Q: The target is a cupin from Thioflexithrix psekupsensis: MLLVKGNLFDTPSIPSASEHFEVLLQESGGQIERIISHHYASPPDFWYDSPQSEWVVLLRGQAALEFTDNTNTETILLNSGDYCRIAPRQRHRIAWTAENTLWLAVHFAESSPCD

The starting nanobody, numbered sequentially, is: QVQLQESGGGLVQAGGSLRLSCAASGNVFIIRVMGWYRQAPGKERELVASINSLGKRLYADSVKGRFTISRDNAKNTVYLQMNSLKPEDTAVYYCAASRDPESFSNPGSEEAWDYWGQGTQVTVSS

Here is the predicted structure of the unmutated complex.
């Protein structure tokens, strides 16, 4: 029997104004990733827009996410322990993050069969 | 190394649609990010959309809601579906790829991209 153990807080150093993505688990139903953001903001005038739904929790640091539907823009502040659900095709971006911000994100496959 | 070949450009009337394809060949397993740039006459190249190995997708505000980037991993091909085309979308469209996953988050300069296609012309008439 092989036991696999890790610690999300064992993080590499990354450059300022950057992010680091690491896949922790990938299965047919979706994936789990760790994201490290260091004083990061999404490029000006760019938006994430994915067919997958996402559940994301901020484990360390602080961040602000912007959400838009082409008419309204809403900013949500996240502190350690806060989480949110990002719906499929919901456009969002990172307005800013603190230094050494740590996220855990869960993505669900777009075409998952109904149970 | 990696070679990128674009296809699917052409002439289309405003409001129409086109689908661009970019087939990657060679040592494709080193690619972490792919994207589409465009360059209109007399303007700088600008990023239109990118997709990383995790399936995250990033779009320029000027094309959000109209363009969709997607990938077929079995064919090592990335697509750009362009709907509701406008004359201002007229440009040469270039496929680009990067070995560095950080290029997804910081795509801003052309130096961030290791491989480029030759480009395909898209012309949108009014």
């Amino acid at each position: 029997m092989l036991l696999v153990k890790g610690n999300l807080f064992d993080t590499p150093s990354i450059p300022s104004a950057s992010e680091h993505f690491e896949v922790l688990l990938q299965e047919s139903g979706g994936q789990i990733e760790r994201i490290i953001s260091h004083h990061y903001a999404s490029p000006p005038d760019f938006w994430y827009d994915s067919p997958q739904s996402e559940w994301v929790v901020l484990l360390r640091g602080q961040a602000a996410l912007e959400f838009t539907d082409n008419t309204n823009t809403e900013t949500i502040l996240l502190n350690s322990g806060d989480y949110c659900r990002i719906a499929p095709r919901q456009r969002h971006r990172i307005a800013w993050t603190a230094e050494n911000t740590l996220w855990l994100a869960v993505h669900f496959a777009e075409s998952s069969p109904c149970d | 190394q990696v070679q990128l070949q674009e296809s699917g450009g052409g002439l289309v009337q405003a409001g129409g649609s086109l689908r661009l394809s970019c087939a990657a060949s060679g040592n494709v397993f080193i690619i972490r990010v792919m994207g589409w740039y465009r360059q209109a006459p007399g303007k700088e190249r600008e990023l239109v959309a990118s997709i990383n190995s995790l399936g995250k997708r990033l779009y320029a505000d000027s094309v959000k809601g109209r363009f969709t980037i997607s990938r077929d991993n079995a064919k090592n091909t990335v697509y750009l579906q362009m709907n509701s085309l406008k004359p201002e979308d007229t440009a040469v469209y270039y496929c680009a790829a990067s070995r560095d996953p950080e290029s997804f988050s910081n795509p801003g300069s052309e130096e961030a991209w290791d491989y480029w296609g030759q480009g395909t012309q898209v012309t949108v008439s009014s």

A: All structures and binding effects here are computed estimates that experiments would have to confirm.

Q: What does F104P do in the binder's CDR3?

A: It is predicted to be strongly deleterious. F104 rests against target Y48, and with proline the complex cannot be modelled reliably. Losing the aromatic ring, restricting the backbone, or both could be responsible.

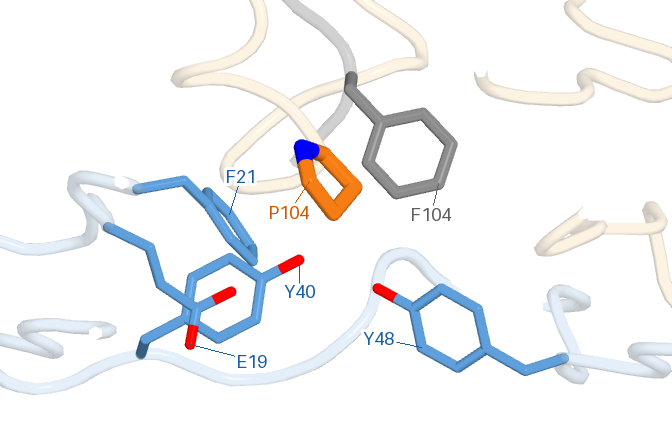
F104P near target E19, F21, Y40 and Y48, with the old side chain gray, the new one orange and target residues blue. The close-ups each come from a single predicted structure, whose polar contacts are dashed; a bond that most other predictions lack is treated as absent in the text.

Q: What about L58A in CDR2?

A: Predicted binding is stronger, and this becomes the working design. Leucine touches target F46, W47 and Y48, while alanine gives up W47. Elsewhere, binder K56 reaches target Y48, and binder E102 and S105 engage target F21. A smaller side chain may let the loops settle more comfortably.

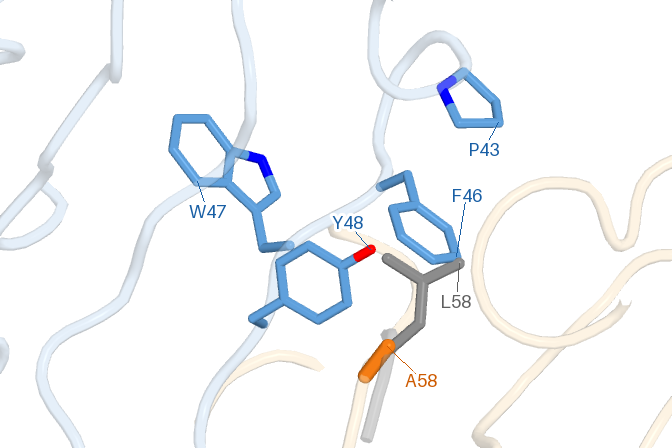
L58A with target P43, F46, W47 and Y48.

Q: How does L54F, also in CDR2, compare?

A: It is predicted to bind worse, so leucine stays. L54 lies against target V23, Q31 and E33, and its backbone hydrogen-bonds to Q52. Phenylalanine loses V23, E33 and that bond, instead touching G30, Q31, Q52 and H107. The ring may be too bulky for leucine's spot.

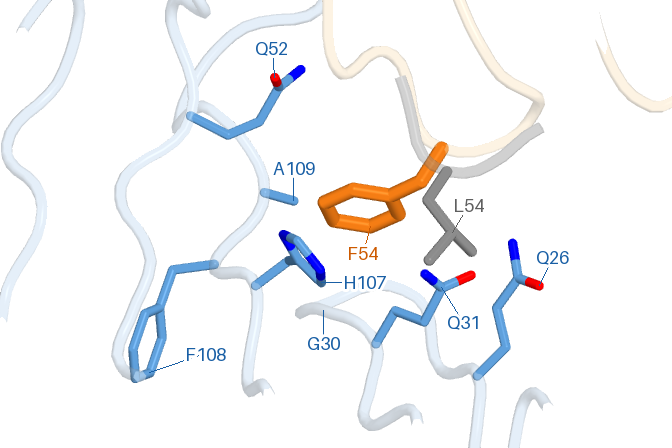
L54F with target Q26, G30, Q31, Q52 and H107.

Q: And Y59Q, further along CDR2?

A: It is predicted to be neutral and is not kept. Glutamine loses tyrosine's contact with target D49 but preserves the backbone hydrogen bond to target W47. Nearby contacts shift, with binder R57 gaining a salt bridge to D49. The backbone seems to matter more here than the ring.

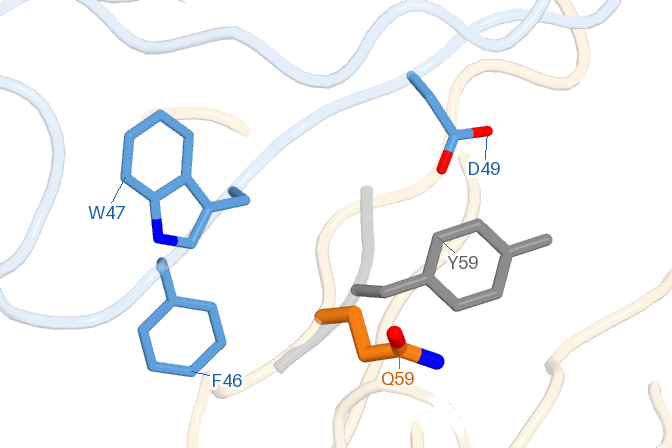
Y59Q with target F46, W47 and D49.

Q: What happens with P107T in CDR3?

A: This variant is expected to be a much weaker binder. Proline sits against target F46, whereas threonine leaves no dependable binding arrangement. Proline's ring probably both shapes the loop and offers a nonpolar surface.

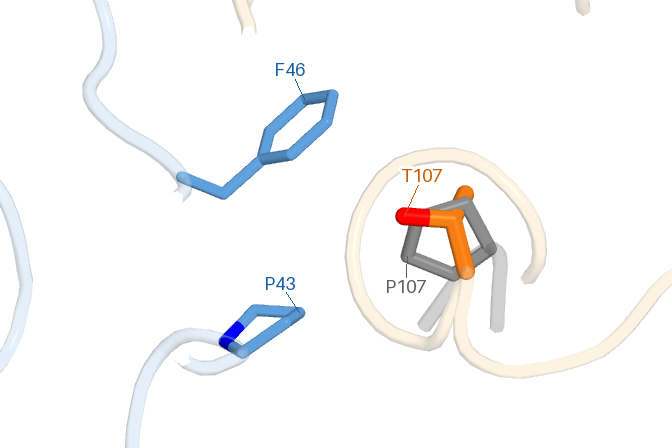
P107T with target P43 and F46.

Q: And the neighboring G108F?

A: The substitution is computed to be favorable and joins L58A in the working design. Glycine has no consistent contact, while phenylalanine reaches target P43. Aromatic rings pair well with proline, which plausibly explains the gain.

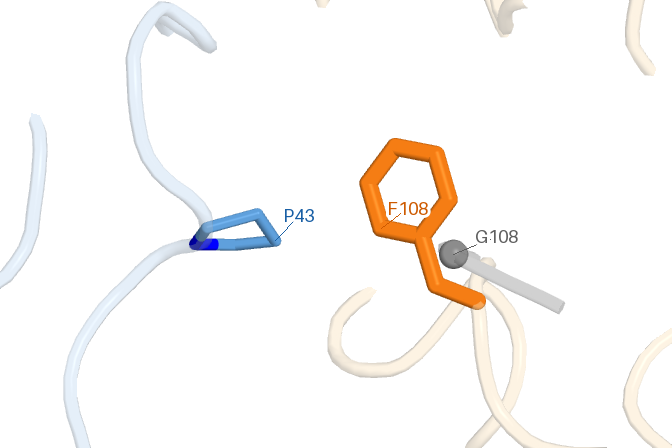
G108F with target P43.

Q: What do G55T, A58W and P107W do together?

A: Predicted binding is far weaker. In the working design, G55 grazes target S50 and Q52, A58 meets F46 and Y48, and P107 now meets P43. The variant has no trustworthy placement. Each substitution adds bulk, so crowding is plausible, but none can be singled out.

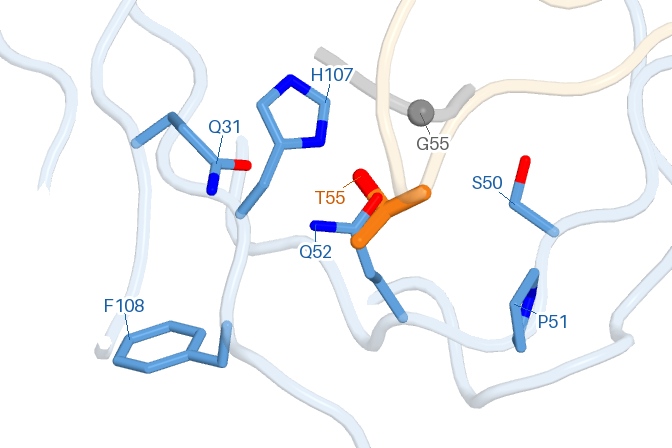
G55T, laid onto the earlier design's pose, with target Q31, S50, P51 and Q52.

Q: How does R57V in CDR2 fare?

A: It is computed to be highly unfavorable. Valine keeps the backbone hydrogen bonds to target D49 and S50 but trades arginine's P51 contact for contacts with those same residues. Binder K56 also loses a hydrogen bond to target H92. These shifts hardly explain so large a drop, though arginine's length or positive charge may suit the area around D49.

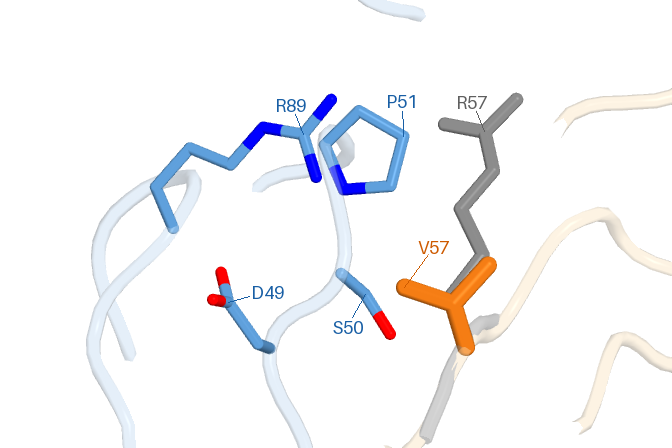
R57V with target D49, S50, P51 and R89.

Q: What about combining F104V, S105D and P107N in CDR3?

A: The variant is predicted to bind far worse. Beforehand, F104 touches target Y48, P107 touches P43, and S105 leans on F21 while hydrogen-bonding to E19 and Y40. Afterwards, the modelled complex is unreliable. Aspartate could repel target E19, but its effect cannot be separated from the loss of both rings.

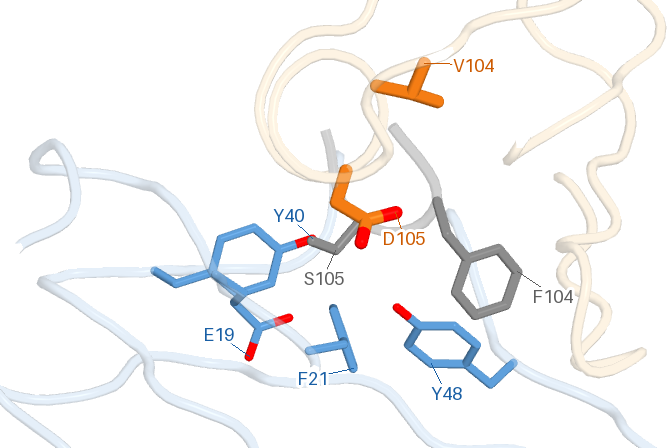
S105D and F104V with target E19, F21, Y40 and Y48.

Q: Back in CDR2, what does L54I do?

A: Predicted binding is about the same, and leucine is retained. Isoleucine keeps target Q31, E33 and the backbone hydrogen bond to Q52, exchanging V23 for H107. Together with L54F, this suggests a preference for a medium-sized aliphatic side chain.

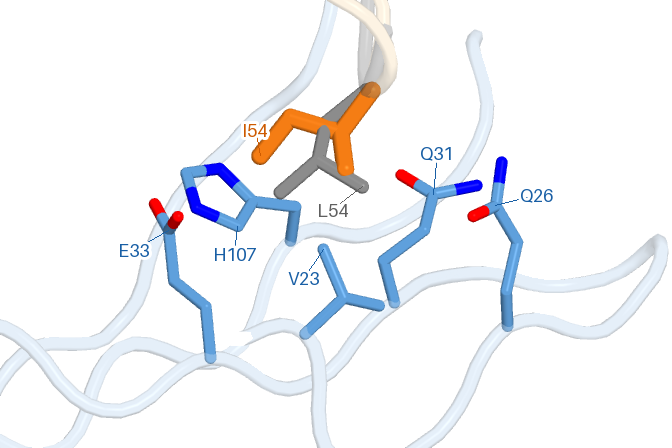
L54I with target V23, Q26, Q31, E33 and H107.

Q: And E102D in CDR3?

A: It is predicted to be neutral, leaving the working design unchanged. Both acids touch target H20 and hydrogen-bond to it and to the backbone of F21. The shorter side chain apparently reaches well enough.

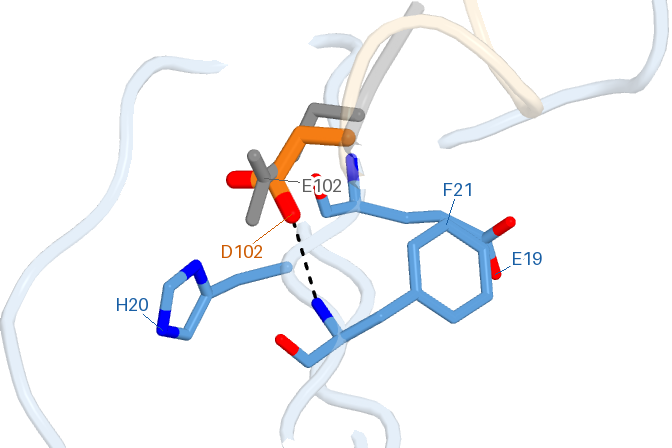
E102D with target E19, H20 and F21.

Q: What if E102D comes with F29S in CDR1 and G55A in CDR2?

A: The combination is predicted to be beneficial, and all three enter the working design. Position 29 has no consistent target contact either way, and D102 keeps glutamate's contacts. A55 rests on target P51, where glycine only brushed S50 and Q52.

Binder R57 gains a salt bridge to target D49, and binder D61 and K64 make new contacts with target W47, although backbone hydrogen bonds to S50 and Q52 disappear. Since E102D alone is neutral, the other substitutions probably contribute, but neither is isolated.

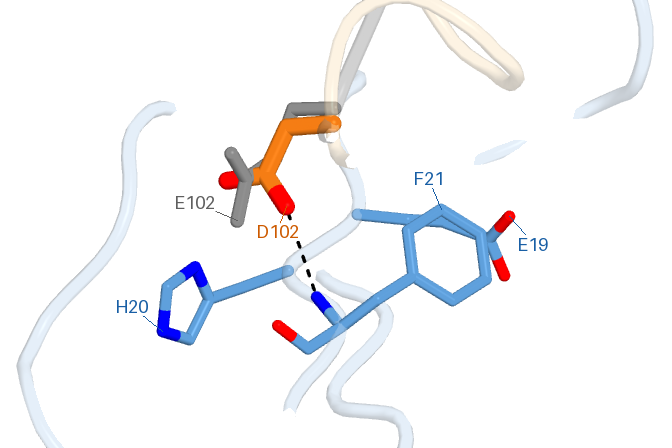
E102D in the combined variant, with target E19, H20 and F21.

Q: How do R57Y, D102I and F108L fare together?

A: They are computed to be strongly unfavorable. They remove the charge that pairs with target D49, the acid that bonds to H20 and F21, and the ring lying against P43 and F46. No credible binding arrangement emerges, and any of these losses could contribute.

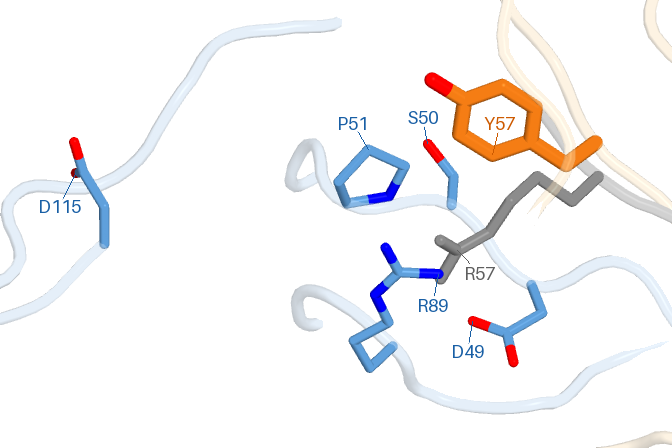
R57Y with target D49, S50, P51 and R89.

Q: What does D102N do alone?

A: It is expected to be a weaker binder, so aspartate stays. Asparagine makes the same contacts with target H20 and F21, so these do not explain the difference. With glutamate and aspartate performing alike, negative charge may matter, perhaps by strengthening the hydrogen bonds.

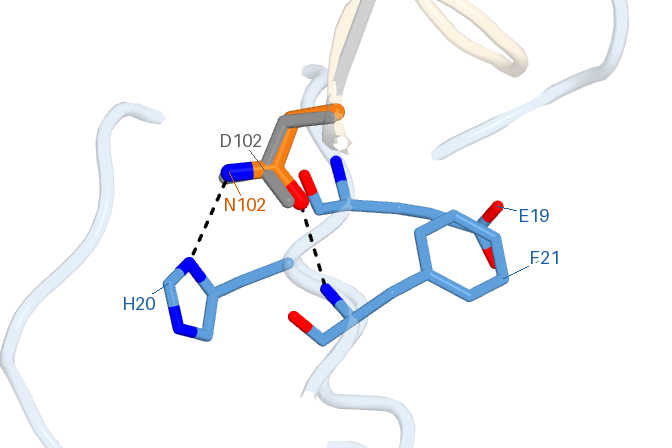
D102N with target E19, H20 and F21.

Q: What is the effect of F104S?

A: Predicted binding is much weaker. The ring that meets target Y48 is gone, and the binder cannot be placed with confidence. Serine lacks proline's backbone restriction yet is also deleterious, which points to the missing phenylalanine as the common cause.

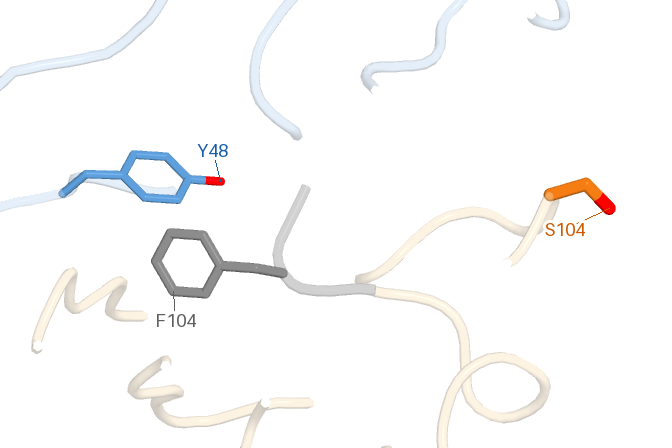
F104S, laid onto the earlier design's pose, with target Y48.

Q: And A55T in CDR2?

A: It is predicted to be severely deleterious and is not kept. Alanine sits against target P51, while threonine only skims S50, P51 and Q52. The salt bridge from binder R57 to target D49 is lost, as are the contacts of binder K64 with target W47 and binder F108 with target F46. A branched side chain may be too large here, nudging the interface out of position.

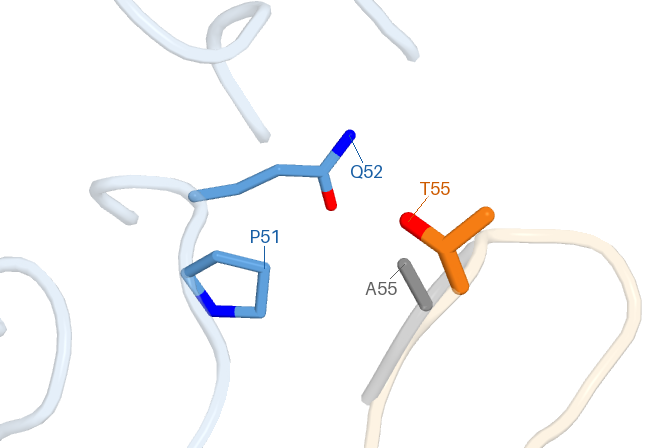
A55T with target P51 and Q52.

Q: Which design comes out best overall?

A: The one carrying F29S, G55A, L58A, E102D and G108F, which is predicted to bind far better than the starting nanobody: QVQLQESGGGLVQAGGSLRLSCAASGNVSIIRVMGWYRQAPGKERELVASINSLAKRAYADSVKGRFTISRDNAKNTVYLQMNSLKPEDTAVYYCAASRDPDSFSNPFSEEAWDYWGQGTQVTVSS

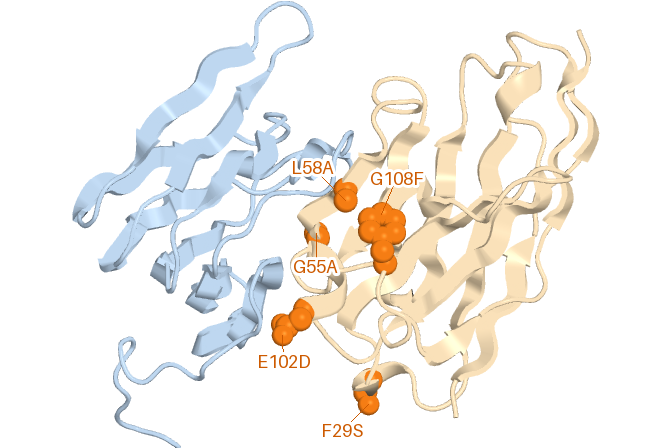
The final complex, with the target pale blue, the binder pale orange and side chains that differ from the start as orange spheres.

Q: What does this target want from a binder?

A: The predictions favor a CDR2 that follows the target's W47–D49 strand, with backbone hydrogen bonds from binder positions 57 and 59. Around these, they favor leucine or isoleucine at 54, a small residue at 55, alanine at 58 and arginine at 57 near target D49. Position 59 tolerates glutamine. Binder K56 pairs with target E33, and framework residues L47, A60, D61 and K64 meet target D45–W47, though none of these is varied.

In CDR3, the predictions favor phenylalanine at 104 against target Y48, proline at 107, phenylalanine at 108 against target P43 and F46, and an acid at 102 facing target H20 and F21. Binder S105 hydrogen-bonds to target E19 and Y40 but is never changed alone.

They argue against an aromatic ring at 54, threonine at 55, valine at 57, neutralizing the charge at 102, and giving up the rings of F104 or P107.